Biochemist: The target is a transcription elongation factor from Verrucomicrobium.

Target sequence: MNKEAVIQEIIAALTAQVEAYHRAARDAYAAATDPGSRAENKYDTRSLEASYLARGQAMRVAETEEALVAYRALRCRPLEAGEPAALGALVQLTGPEGVSCYFLGPTAGGTEVQHEGREILVITPSSPLGQLLVGAKVGSQVVLPGGRSGQRSQVVAVL

Starting minibinder: SRMSELYREYIRFLRFGLRKVRRLIRAYRRARRSGDSAEARELRSKLRRVREILKDLLEFLEEVFPDEDRDDLREIEEVIRELEAL

Predicted complex (target, then binder):
């Protein structure tokens, strides 16, 4: 498992997402200003209202661009054996539902990427799962959120 | 940059909407001068909503695009001031 390759996959995923948000914002503007629409009346504020609604997509573009800056600046050293999981760690667990892989990233929690046939979920240290994994070592047992009560997963790698 | 491109597109689109707002303001003033109280009340209600939308959009543009030329925001500010004077 190559941690630098995982970070590049995260950057690629965020890049694709910012392009999609940008297209969504442009499409919203185009739909609202179509000159072939029906006769105008003095109460028509549809284009202003479309601007208001499209601001959410523009905010998502800005947020994702900030995430890209963070990941492009991210420097992760290889961890030594026995080191606990922290920001920049790649954590692998095994449990009743099989193997799961997480990257402890500075932002963009919820991003999913593929590496060497495995799905890796980006989580932040402040998230519920991140709080459980920060400080964990190989051999640590954790109860994953959303699992059945009492089910445990074991940390099998921290990179 | 992608952010600057998005900003310019947003400003272009918003200016299209501002032209429509200025027409609403003129319609309101006409209704007031002619004594059409029902139309004036309806337009005033809509213009109050438009004023709040424009204030929110100005705040959004300042927050999300802090590195862009503020001269582009002058027209929005002028229309807000005009709405506040009604």
């Amino acid at each position: 498992m190559n941690k630098e390759a995982v970070i590049q996959e995260i950057i690629a995923a965020l890049t694709a997402q910012v392009e999609a948000y940008h297209r969504a914002a442009r499409d919203a503007y185009a739909a609202a200003t179509d000159p072939g629409s029906r006769a105008e009346n003095k109460y028509d504020t549809r284009s202003l209202e479309a601007s208001y609604l499209a601001r959410g997509q523009a905010m998502r573009v800005a947020e994702t661009e900030e995430a890209l800056v963070a990941y492009r600046a991210l420097r992760c050293r290889p961890l030594e054996a026995g080191e606990p999981a922290a920001l920049g760690a790649l954590v692998q667990l095994t449990g009743p539902e099989g193997v799961s892989c997480y990257f402890l990233g500075p932002t963009a929690g919820g991003t999913e990427v593929q590496h060497e046939g495995r799905e890796i979920l980006v989580i932040t240290p402040s998230s519920p799962l991140g709080q459980l994994l920060v400080g964990a070592k190989v051999g640590s047992q954790v109860v994953l959120p959303g699992g059945r009560s009492g089910q445990r997963s074991q940390v099998v790698a921290v990179l | 940059s992608r952010m600057s491109e998005l900003y310019r597109e947003y400003i272009r689109f918003l200016r299209f909407g501002l032209r429509k707002v200025r027409r609403l303001i003129r319609a309101y003033r006409r209704a007031r001068r002619s004594g059409d109280s029902a139309e004036a009340r309806e337009l005033r209600s809509k213009l109050r909503r438009v004023r709040e939308i424009l204030k929110d959009l100005l705040e959004f543009l300042e927050e999300v695009f802090p590195d862009e030329d503020r001269d582009d925001l002058r027209e929005i500010e002028e229309v807000i001031r005009e709405l506040e004077a009604l």

Structural biologist: Nothing here comes from an assay; every structure and every effect on binding is a model's prediction.

Biochemist: The first trial changes the binder's leucine 6 to isoleucine. Does the variant retain, exceed or fall short of the starting design's predicted binding?

Structural biologist: It retains it, so the starting design remains the current lead. Leu6, in the binder's first helix, rests against target His22, Ala58 and Val61. Isoleucine loses Ala58 but keeps the other two, which appears to be enough.

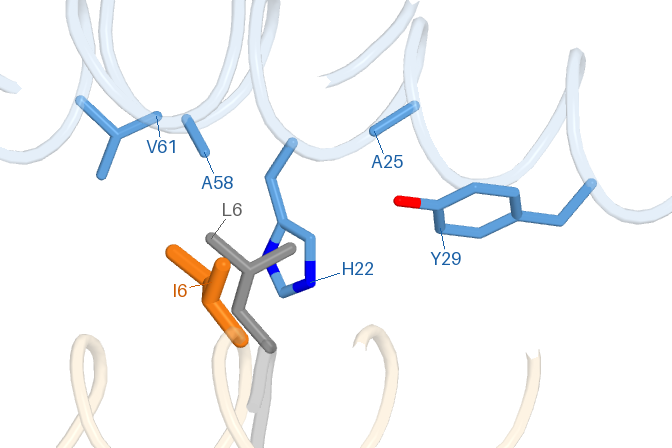
Leucine 6 to isoleucine, with the old side chain gray, the new one orange, and target residues including His22, Ala58 and Val61 blue. Only one of the repeated predictions is pictured each time, with dashes for its possible hydrogen bonds; the text goes by what most predictions agree on, which may be fewer bonds.

Biochemist: In the model, does phenylalanine 13 to histidine tighten or loosen the complex?

Structural biologist: Neither; predicted binding is about the same, and Phe13 stays. Either ring lies against target Tyr29 from the first helix, which may explain the tolerance. Binder Glu5 loses its salt bridge to target Arg26 without evident cost.

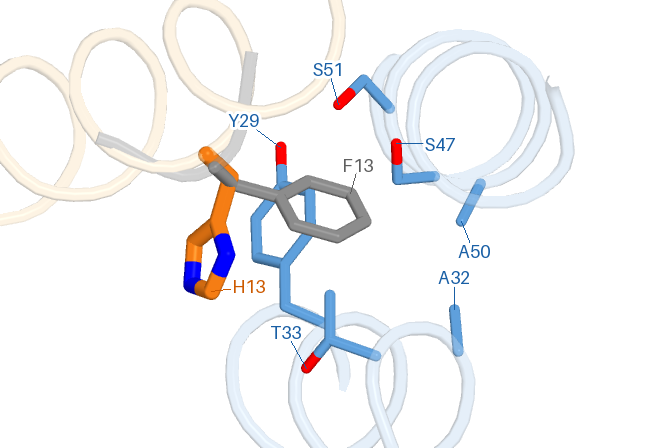
Phenylalanine 13 to histidine, near target Tyr29, Ala32 and Thr33.

Biochemist: How would leucine 57 to isoleucine, in the second helix, change the interaction?

Structural biologist: It is predicted to strengthen it greatly, and this becomes the current lead. Both side chains contact target Ser51 and Tyr52, while binder Met3 and Glu9 actually lose some packing. Isoleucine branches closer to the backbone and might fit better, but the contacts don't explain the gain.

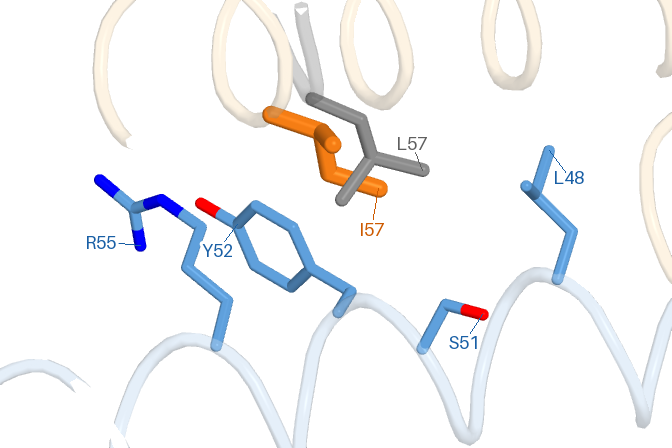
Leucine 57 to isoleucine, beside target Ser51 and Tyr52.

Biochemist: With phenylalanine 16 to asparagine and lysine 20 to glutamate, does predicted binding match, exceed or fall short of the current lead's?

Structural biologist: It exceeds it, and both first-helix replacements carry forward. Phe16 lies against target Thr33 and Ser47, whereas Asn16 only grazes Ser47. Lys20 sits near the like-charged target Arg38; Glu20 instead nestles against target Thr45 and Ser47, hydrogen-bonding to Ser47 and to the backbone of Ser47 and Leu48. A carboxylate suits the exposed backbone amides at the start of a helix, a plausible reason for the gain, though neither replacement is tested alone.

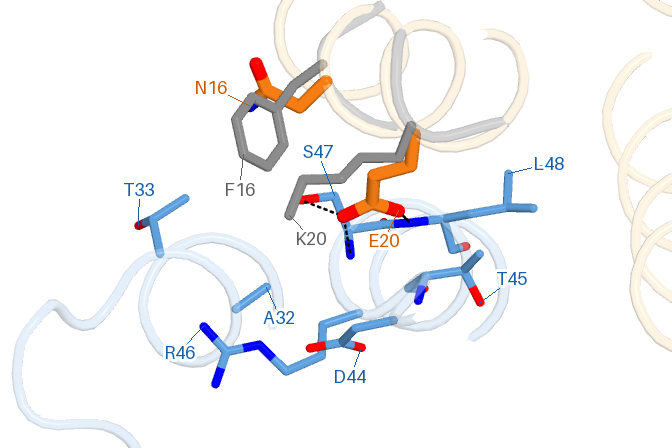
Lysine 20 to glutamate and phenylalanine 16 to asparagine, with target Thr33, Thr45, Ser47 and Leu48.

Biochemist: Do leucine 14 to isoleucine and isoleucine 53 to valine tighten or loosen the modelled complex?

Structural biologist: They loosen it, and neither is kept. Ile14 meets target Ser51 more fully than leucine does, and Val53 still reaches target Leu48 and Tyr52, but binder Ile57 loses target Ser51. The smaller valine may fill that hydrophobic patch less well, although either replacement could be responsible.

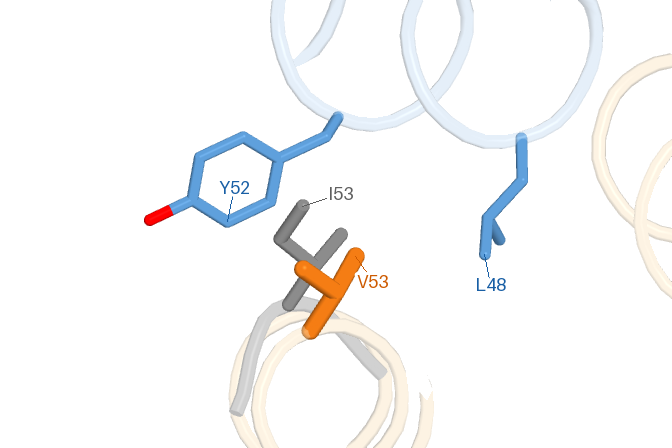
Isoleucine 53 to valine, beside target Leu48 and Tyr52.

Biochemist: How would leucine 6 to threonine, with asparagine 16 to serine, change the interaction?

Structural biologist: It would weaken it sharply, by prediction, so the current lead stands. Ser16, like asparagine, only brushes target Ser47. Thr6 keeps target Ala58 and Val61 but trades packing against His22 for a hydrogen bond. Since isoleucine is tolerated there, I suspect the loss of hydrophobic bulk, though the pair leaves that unproven.

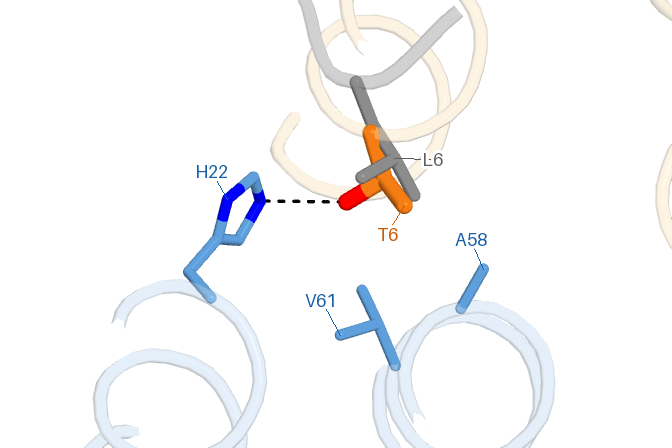
Leucine 6 to threonine, among target His22, Ala58 and Val61.

Biochemist: Take leucine 24 to valine and valine 50 to isoleucine. Does that retain, exceed or fall short of the current lead's computed binding?

Structural biologist: It falls short and is set aside. Leu24, in the first helix, spans Tyr43 and Thr45 of a target loop, while valine reaches only Tyr43. Binder position 50 contacts target Leu48 either way. The shorter reach may matter, but so might the extra bulk of Ile50.

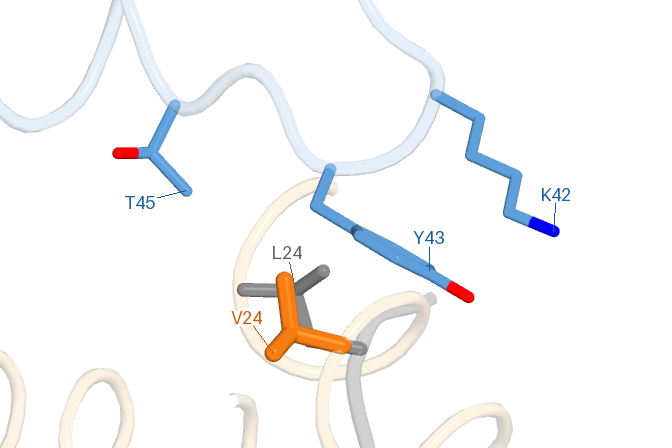
Leucine 24 to valine, near target Lys42, Tyr43 and Thr45.

Biochemist: In the model, do leucine 24 to proline and lysine 46 to arginine tighten or loosen the complex?

Structural biologist: They loosen it considerably, and both are dropped. Pro24 has no lasting contact with the target loop, and Arg46, like lysine, hardly reaches target Tyr43. Binder Glu5 and Phe13 also lose contacts. Proline lacks the amide hydrogen a helix needs, so it may distort the first helix.

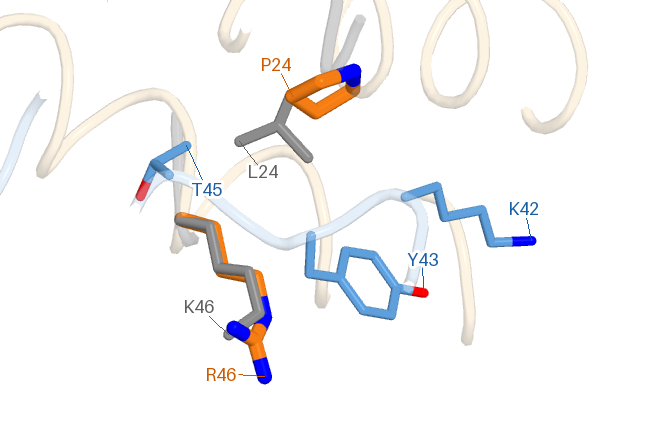
Leucine 24 to proline and lysine 46 to arginine, around target Tyr43 and Thr45.

Biochemist: How would phenylalanine 60 to methionine change the interaction?

Structural biologist: It likely wouldn't, according to the prediction, so the current lead is unchanged. From the second helix, flexible methionine covers the same target residues as the ring: Arg55, Ala58 and Met59. Binder Asp56 gains contact with target Arg55, and binder Val64 with target Met59, without clear benefit.

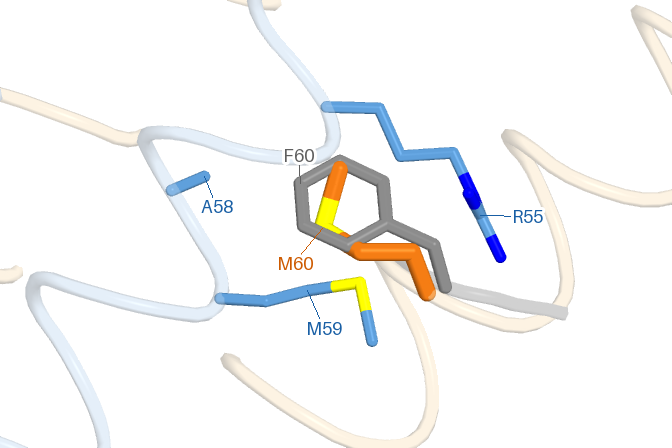
Phenylalanine 60 to methionine, against target Arg55, Ala58 and Met59.

Biochemist: Does phenylalanine 13 to glutamine, with leucine 43 to valine, retain, exceed or fall short of the current lead's predicted binding?

Structural biologist: It falls short, and neither carries forward. In the current lead, Phe13 covers target Tyr29, Thr33, Ser47 and Ala50; glutamine keeps only Tyr29. Binder position 43, in the second helix, still meets target Tyr43. Losing the ring seems the likelier cause, though this trial doesn't isolate it.

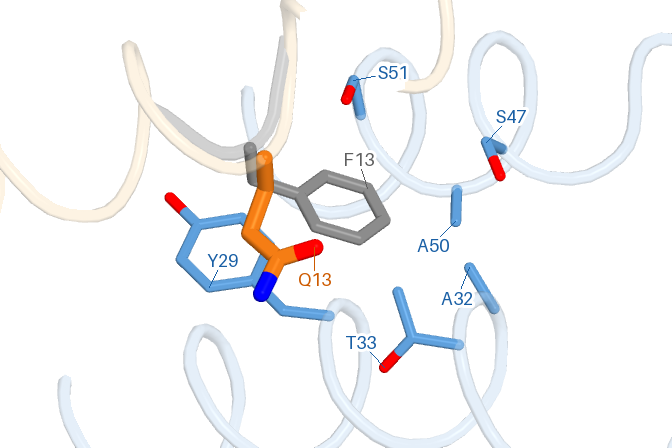
Phenylalanine 13 to glutamine, with target Tyr29, Thr33, Ser47 and Ala50.

Biochemist: Do glycine 17 to serine and phenylalanine 60 to methionine tighten or loosen the modelled complex?

Structural biologist: They tighten it, and both join the current lead. Gly17, in the first helix, scarcely meets target Ser47 and Leu48. Serine fits against both, hydrogen-bonds to their backbone and also bonds to target Ser51. Met60 keeps phenylalanine's partners. Because that replacement alone makes little difference, the gain probably comes from serine filling a small polar gap, possibly helped by the methionine.

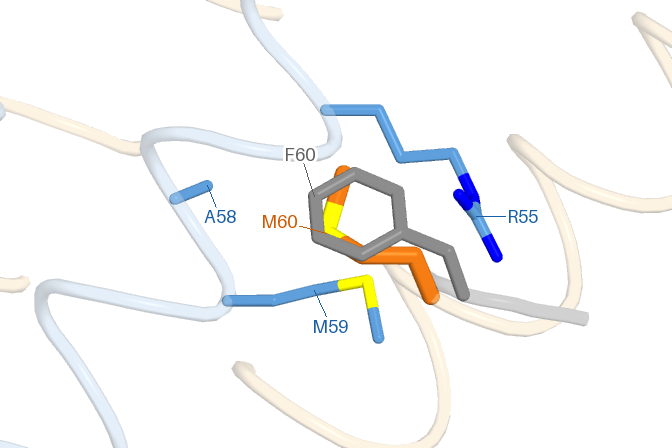
Phenylalanine 60 to methionine, beside target Arg55, Ala58 and Met59.

Biochemist: How would leucine 43 to asparagine and aspartate 56 to alanine change the interaction?

Structural biologist: They are expected to weaken it greatly, and neither is adopted. In the current lead, binder Leu43 leans on target Tyr43, while Asp56 hydrogen-bonds to target Tyr52 and, through its own backbone, to Arg55. Alanine cannot make the side-chain bond, and asparagine is less hydrophobic than leucine. But the model cannot place this variant reliably, so its contacts are unknown.

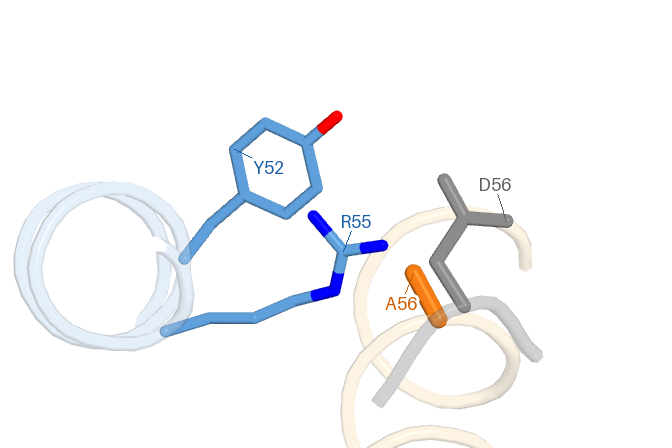
Aspartate 56 to alanine, with target Tyr52 and Arg55.

Biochemist: With glutamate 9 to aspartate and glutamate 39 to valine, does computed binding match, exceed or fall short of the current lead's?

Structural biologist: It falls short, so both glutamates stay. Asp9 preserves the hydrogen bond to target His22 and the salt bridge to Arg26. Val39, in the second helix, still touches target Tyr43 but loses the hydrogen bond to it. Binder Ser17 also shifts its bonding away from target Leu48. Those losses or aspartate's shorter reach could each contribute.

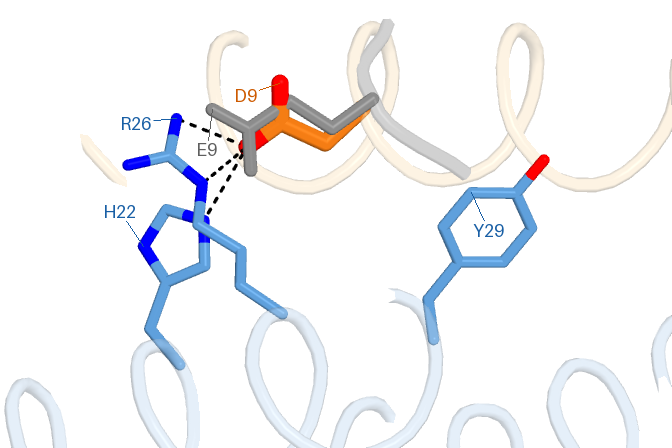
Glutamate 9 to aspartate, near target His22, Arg26 and Tyr29.

Biochemist: In the model, do aspartate 56 to tyrosine and methionine 60 to asparagine tighten or loosen the complex?

Structural biologist: They loosen it severely, and the current lead holds. No trustworthy arrangement emerges, so I can only reason from the old contacts. Tyrosine may crowd target Tyr52 and Arg55, where aspartate fits, and short, polar asparagine may cover target Ala58 and Met59 poorly.

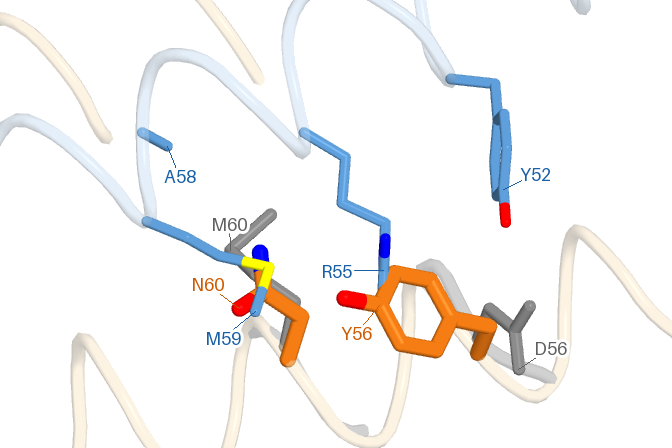
Aspartate 56 to tyrosine and methionine 60 to asparagine, overlaid on the earlier design's pose, with target Tyr52, Arg55, Ala58 and Met59.

Biochemist: How would leucine 43 to alanine change the interaction?

Structural biologist: It likely wouldn't change it in the model, and Leu43 stays. Even alanine contacts target Tyr43, so a large side chain seems unnecessary here. That also makes lost bulk at binder position 43 a weaker explanation for the earlier paired trials.

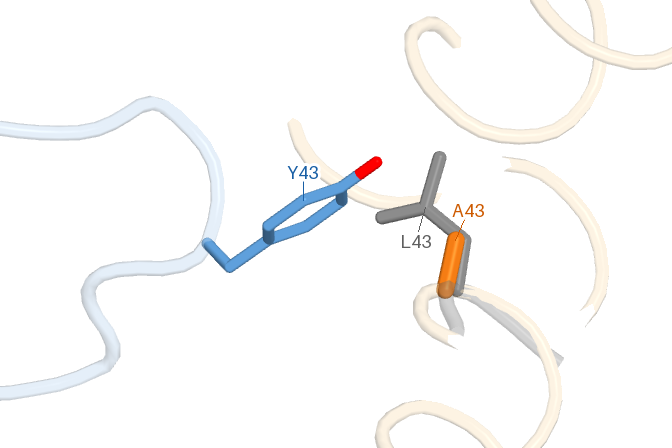
Leucine 43 to alanine, beside target Tyr43.

Biochemist: Does aspartate 56 to valine retain, exceed or fall short of the current lead's predicted binding?

Structural biologist: It falls far short and is discarded. Valine loses aspartate's hydrogen bonds and packing with target Tyr52 and Arg55, finding no stable partner. Binder Arg2 and Glu5, on the other helix, lose contacts too, suggesting that the whole binder shifts. This replacement isolates position 56, and the likely need for a compact hydrogen-bond acceptor fits the alanine and tyrosine trials as well.

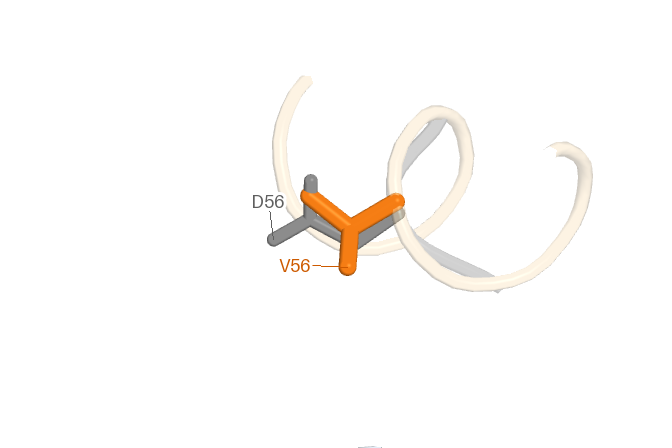
Aspartate 56 to valine, with the earlier binder overlaid on the new pose.

Biochemist: Do glutamate 9 to asparagine and glutamate 20 to aspartate tighten or loosen the modelled complex?

Structural biologist: They loosen it greatly, and neither is kept. Neutral Asn9 gives up the bonds to target His22 and Arg26. Asp20 merely skims target Asp44 and Ser47, whereas Glu20 hydrogen-bonds to the backbone of target Arg46, Ser47 and Leu48. Two polar anchors appear to go at once, and their shares can't be separated.

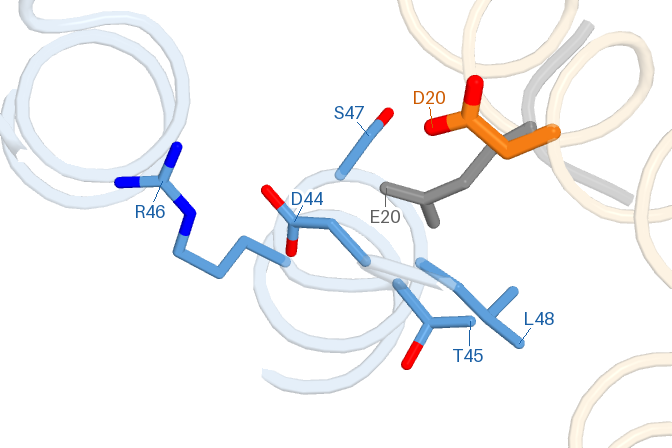
Glutamate 20 to aspartate, alongside target Asp44 through Leu48.

Biochemist: Which design is best overall?

Structural biologist: The one combining leucine 57 to isoleucine, phenylalanine 16 to asparagine, lysine 20 to glutamate, glycine 17 to serine and phenylalanine 60 to methionine. Its interface is modelled with confidence, and its predicted binding is far better than the starting design's.

Its sequence: SRMSELYREYIRFLRNSLREVRRLIRAYRRARRSGDSAEARELRSKLRRVREILKDILEMLEEVFPDEDRDDLREIEEVIRELEAL

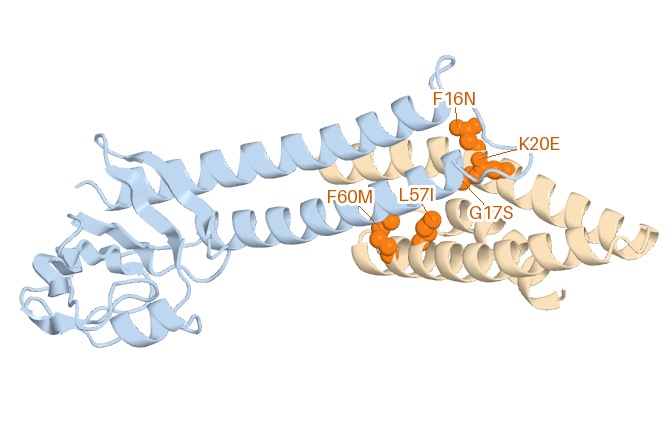
The whole final complex, with the target pale blue, the binder pale orange and side chains that differ from the start as orange spheres.

Biochemist: What does this target want from a binder?

Structural biologist: The predictions favor two helices that combine polar anchors with closely fitted hydrophobic packing. On the second helix, single replacements give the clearest evidence: isoleucine over leucine at 57, against target Ser51, and aspartate at 56, bonding to target Tyr52. On the first, paired replacements support serine at 17 and a full-length glutamate at 20, both bonding to the target backbone around Ser47 and Leu48, plus glutamate at 9 for target His22 and Arg26.

Around those anchors, the predictions favor leucine or isoleucine at binder position 6, an aromatic ring at 13, isoleucine at 53, and methionine or phenylalanine at 60. Binder Leu24 and Glu39 suit target Tyr43, while binder position 43 can be as small as alanine. The predictions argue against hydrophobic replacements for Asp56 and, less certainly because the changes come in pairs, against proline within the first helix, shortening the anchoring glutamates, and putting small polar side chains at 6 or 60.